User: A helical glutamate near the end of the target, a DUF2267 domain-containing protein, draws hydrogen bonds from two loops of an antibody Fv. How does the rest of the antibody sit?

Target: MDDREFFQTVADRTQLSRQEAADVTRATLETLAARLSAGEARDLAQELPGQLRESLRRGPGEMEVFDPEESVRRVHERTGLSEPEADRGVRAVLATLREAVSAEEYGHAMSQLGGEFARMAESVR

Starting design: VH: QVQLQESGPGLVKPSQTLSLTCSFSGFSLTTPGSSVGWIRQPSGKGLEWLAYIFSAGVKLYNPSLKSRLTISKDTSKNQVSLKITSVTAADTAVYFCARLGENGLDYWGQGTLVTVSS VL: DIQMTQSTSSLSASVGDRVTITCRASQRIYNYLAWYQQKPGKAVKLLIYYASNLQSGVPSRFSGSGSGTDYTLTISSLQQEDFATYFCQQSVGGPDTFGQGTKLEIK

Model: The structures and outcomes here are all computed, and none is measured. Numbering is sequential along each chain; HC and LC mark the antibody's heavy and light chains.

HC CDR1 and CDR2 meet that glutamate, target Glu122, and HC CDR2 also covers the nearby helical surface. LC CDR1 and CDR3 lie against the target's Val65 to Asp67 loop.

User: What happens with leucine in place of HC Val58?

Model: The design is far less likely to bind, by the model. This CDR2 valine rests against target Tyr106. Leucine may be too long for that space, but the variant yields no reliable complex to inspect.

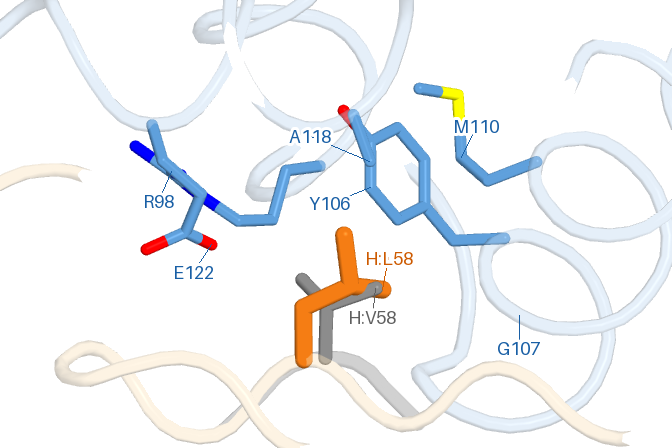
Leucine (orange) in place of HC Val58 (gray), with target residues including Arg98, Tyr106 and Met110 in blue. Throughout, dashed lines are the polar contacts of just the one model drawn; the description keeps to bonds found in a majority of the models.

User: And phenylalanine in place of LC Tyr30?

Model: It underperforms the start by a wide margin in silico. The CDR1 tyrosine lies against target Phe66 and Asp67, whereas the variant cannot be placed with confidence. Only a hydroxyl is removed, and the contacts do not explain so large a loss.

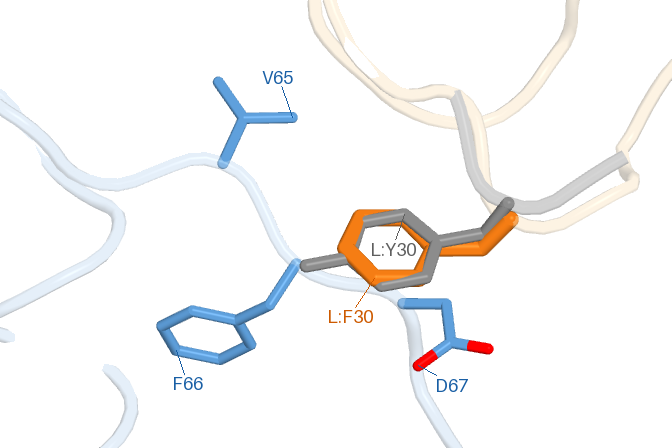
Phenylalanine in place of LC Tyr30, with target Val65, Phe66 and Asp67.

User: What about alanine in place of LC Gly93?

Model: By the model, this design is far more likely to bind, and it becomes the incumbent. The CDR3 glycine only grazes target Arg35 and Gln112 to Gly114, while alanine settles against target Val65. Its methyl adds a hydrophobic contact and may also steady the loop.

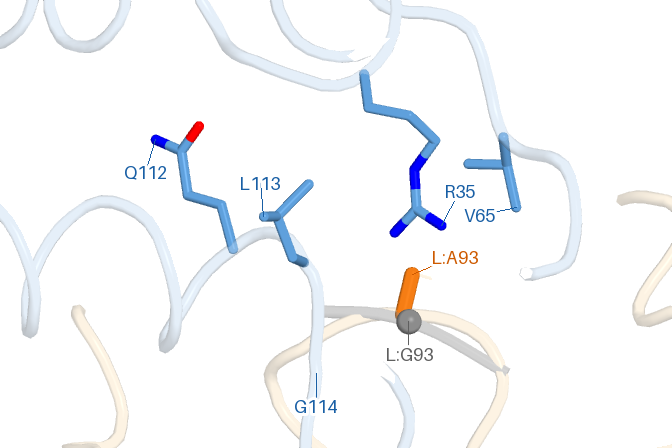
Alanine in place of LC Gly93, with target Arg35, Val65 and Gln112.

User: On that background, how does arginine in place of LC Tyr32 fare?

Model: It outperforms the incumbent in silico and is carried forward. The CDR1 tyrosine leans on target Asp67, Pro68 and Glu116. Arginine stays against Asp67 and forms salt bridges with Asp67, Glu69 and Glu116. A long, positive side chain probably suits this acidic cluster better than a neutral ring.

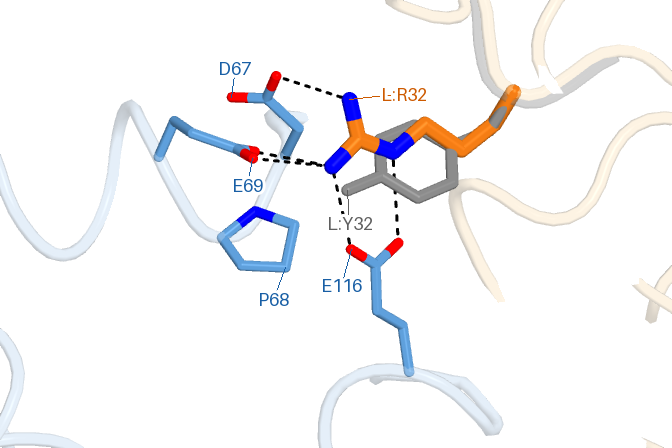
Arginine in place of LC Tyr32, with target Asp67, Pro68, Glu69 and Glu116.

User: What does leucine in place of LC Tyr30 do?

Model: Binding becomes less likely, by the model, so tyrosine stays. Leucine still touches target Phe66 and Asp67. However, LC Gln27 leaves target Val65, and LC Arg32 loses its bridge to target Glu69 while gaining packing against Glu116. Tyrosine may help position the surrounding loop.

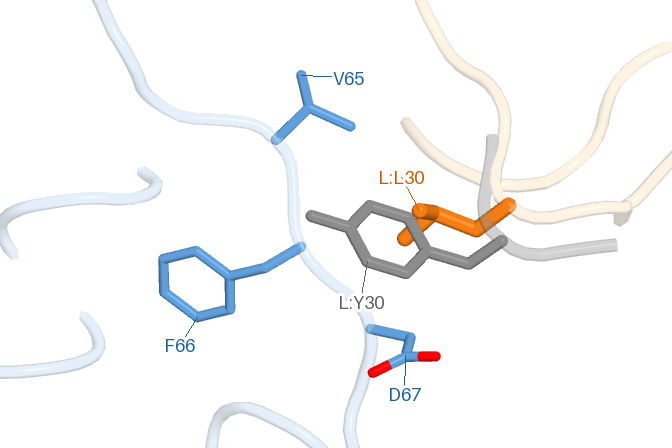
Leucine in place of LC Tyr30, with target Val65, Phe66 and Asp67.

User: And asparagine in place of LC Gly94?

Model: This mutation underperforms in silico and is dropped. Glycine's main chain, in CDR3, hydrogen-bonds to that of target Gln112; asparagine bonds to the Ser111 backbone instead. HC Val58, HC Tyr61 and LC Gln27 lose their contacts with target Arg98, Ser111 and Val65, respectively. New LC contacts with target Glu70 and Glu116 apparently do not compensate.

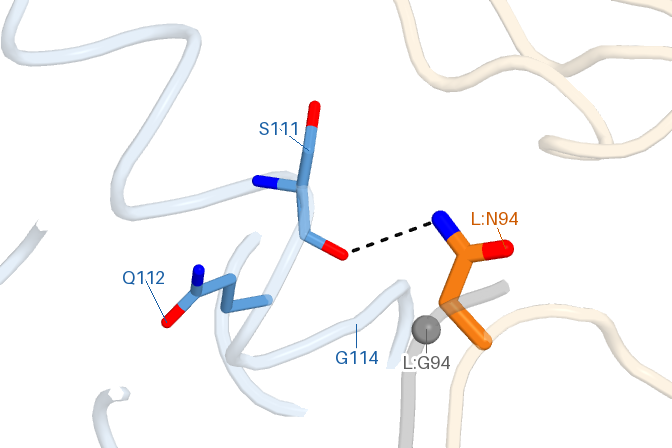
Asparagine in place of LC Gly94, with target Ser111, Gln112 and Gly114.

User: How about tyrosine in place of HC Ser55?

Model: It roughly ties in silico, and the incumbent stands. In the incumbent, this CDR2 serine only brushes target Glu122. Tyrosine rests against that glutamate and bonds to it through the main chain, without evident benefit.

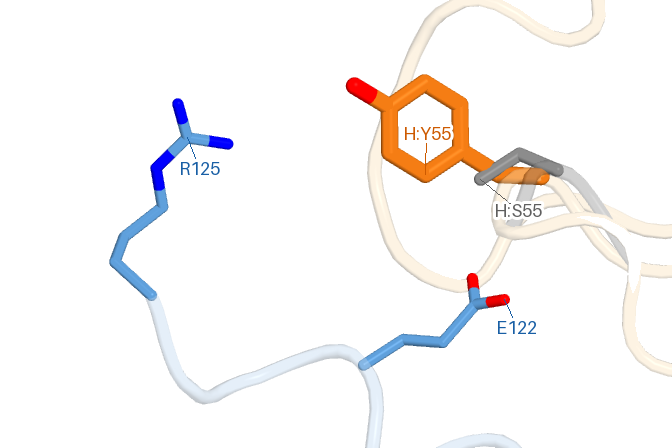
Tyrosine in place of HC Ser55, with target Glu122 and Arg125.

User: What comes of glutamate in place of HC Leu60?

Model: The model makes binding far less likely, so leucine remains. This CDR2 residue covers target Met110, Ser111 and Gly114, and glutamate gives no dependable arrangement. Burying a charge against a largely nonpolar patch is a plausible cause.

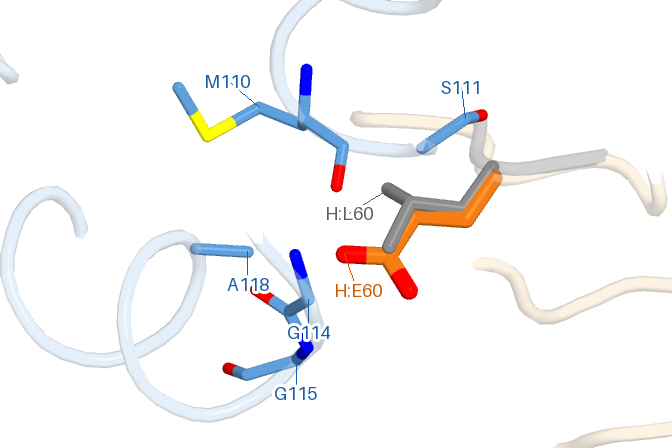
Glutamate in place of HC Leu60, with target Met110, Ser111 and Gly114.

User: And arginine in place of HC Glu102?

Model: The design is about as likely to bind, by the model, and the mutation is not kept. The CDR3 glutamate hardly reaches target Arg119, while arginine lies against it. Charge here seems to matter little.

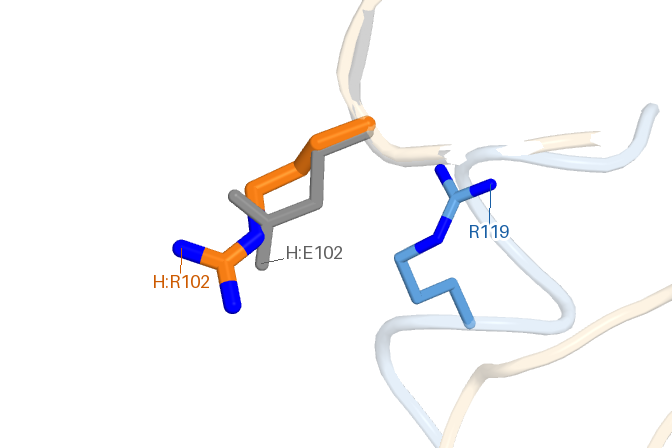
Arginine in place of HC Glu102, with target Arg119.

User: What about leucine in place of LC Val92?

Model: This step comes out about level in silico, so valine stays. Both residues contact target Val65 and Asp67 and bond to Arg35 through the CDR3 backbone. The larger leucine gains no partner, and LC Ala93 loses touch with target Val65.

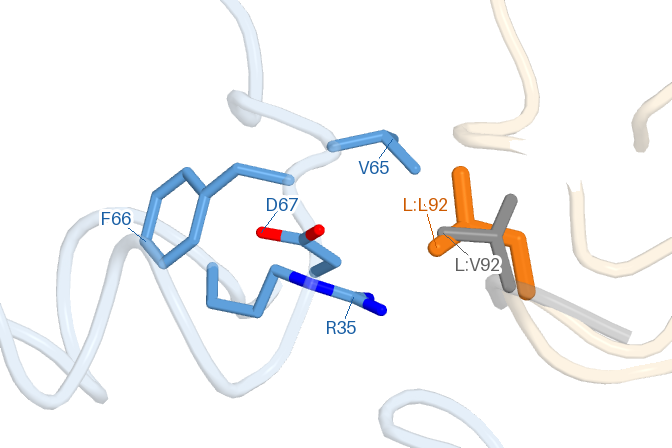
Leucine in place of LC Val92, with target Arg35, Val65 and Asp67.

User: How does glutamine in place of LC Gly94 do?

Model: It underperforms heavily in silico and is discarded. Glutamine presses against target Ser111 and Gly114, but glycine's backbone bond to Gln112 disappears. HC Val58, HC Tyr61 and LC Gln27 lose the same contacts as with asparagine, suggesting that bulk here shifts both chains.

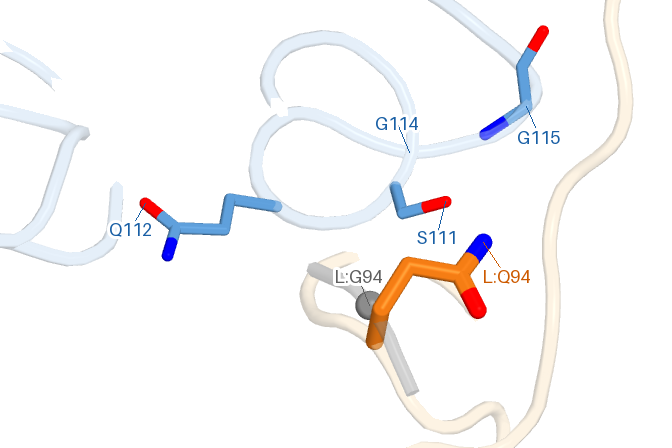
Glutamine in place of LC Gly94, with target Ser111, Gln112 and Gly114.

User: And serine in place of LC Gly94?

Model: By the model it is less likely to bind, and glycine is retained. Serine bonds to the backbone of target Ser111 and touches Gln112. All three replacements forfeit the main-chain bond to Gln112, which probably depends on glycine's small size or flexibility.

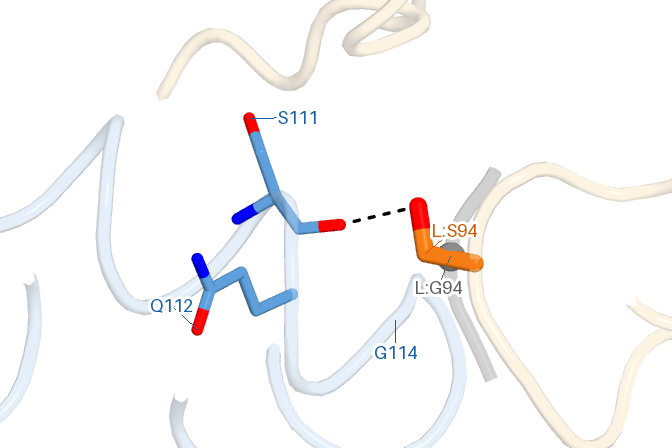
Serine in place of LC Gly94, with target Ser111, Gln112 and Gly114.

User: What happens with arginine in place of HC Tyr61?

Model: Performance in silico is essentially unchanged, and the incumbent holds. Either residue bonds to target Ser111 through the CDR2 backbone, which may be why the side chain makes little difference.

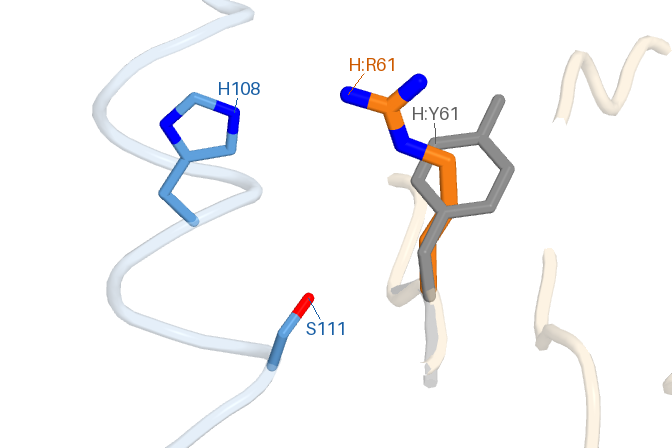
Arginine in place of HC Tyr61, with target His108 and Ser111.

User: And tryptophan in place of LC Tyr30?

Model: It about matches the incumbent in silico without displacing it. Tryptophan keeps tyrosine's contacts with target Phe66 and Asp67, reaches Glu70 and bonds to the Val65 backbone. Given the phenylalanine and leucine results, this position may prefer an aromatic ring bearing a hydrogen-bond donor, though phenylalanine appears only on the starting background.

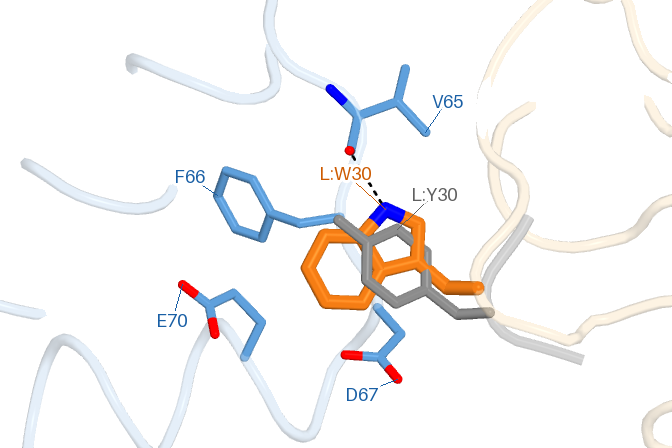
Tryptophan in place of LC Tyr30, with target Val65, Phe66, Asp67 and Glu70.

User: What does arginine in place of HC Ser34 do?

Model: Binding is about equally likely, by the model, so serine remains. This CDR1 serine scarcely meets target Glu122, and arginine finds no lasting partner. HC Gly101 loses its backbone bond to target Arg119 at no clear cost.

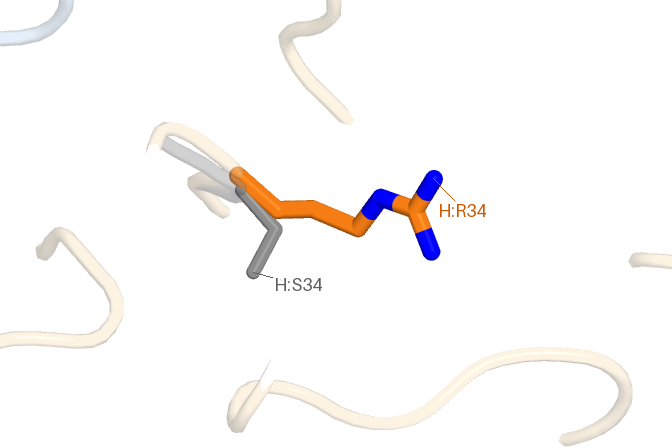
Arginine in place of HC Ser34, with no target residue close enough to show.

User: Which design ranks highest overall?

Model: The one with alanine in place of LC Gly93 and arginine in place of LC Tyr32. It far outperforms the start in silico, and its interface is predicted with confidence.

Final design: VH: QVQLQESGPGLVKPSQTLSLTCSFSGFSLTTPGSSVGWIRQPSGKGLEWLAYIFSAGVKLYNPSLKSRLTISKDTSKNQVSLKITSVTAADTAVYFCARLGENGLDYWGQGTLVTVSS VL: DIQMTQSTSSLSASVGDRVTITCRASQRIYNRLAWYQQKPGKAVKLLIYYASNLQSGVPSRFSGSGSGTDYTLTISSLQQEDFATYFCQQSVAGPDTFGQGTKLEIK

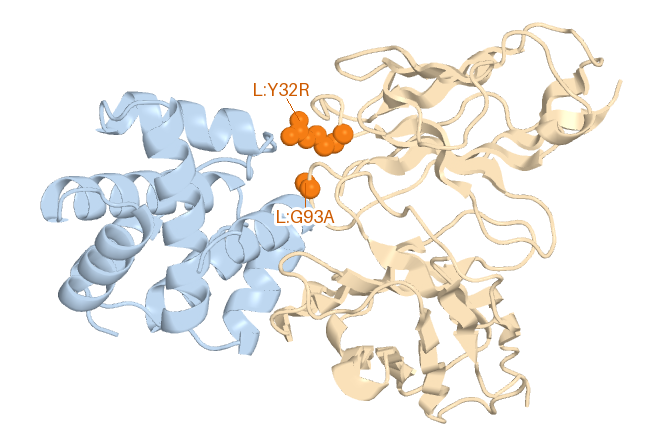
The final complex, with the target pale blue, the antibody pale orange, and the LC Ala93 and Arg32 side chains as orange spheres.

User: So what does this target want from a binder?

Model: On the LC, the predictions favor arginine at 32, facing target Asp67, Glu69 and Glu116, and alanine at 93, against target Val65. They favor tyrosine or tryptophan at LC 30 and glycine at LC 94, with valine or leucine acceptable at LC 92.

On the HC, they favor hydrophobic Val58 and Leu60 around target Met110. HC Phe54 covers the target helix from Gly115 to Glu122, though no step varies it, and the backbones of HC Gly33 and Ala56 bond to that glutamate.

The predictions argue against leucine at HC 58, glutamate at HC 60, phenylalanine or leucine at LC 30, and a side chain at LC 94. The mutations at HC 34, 55, 61 and 102 offer no predicted gain, even where they add contacts.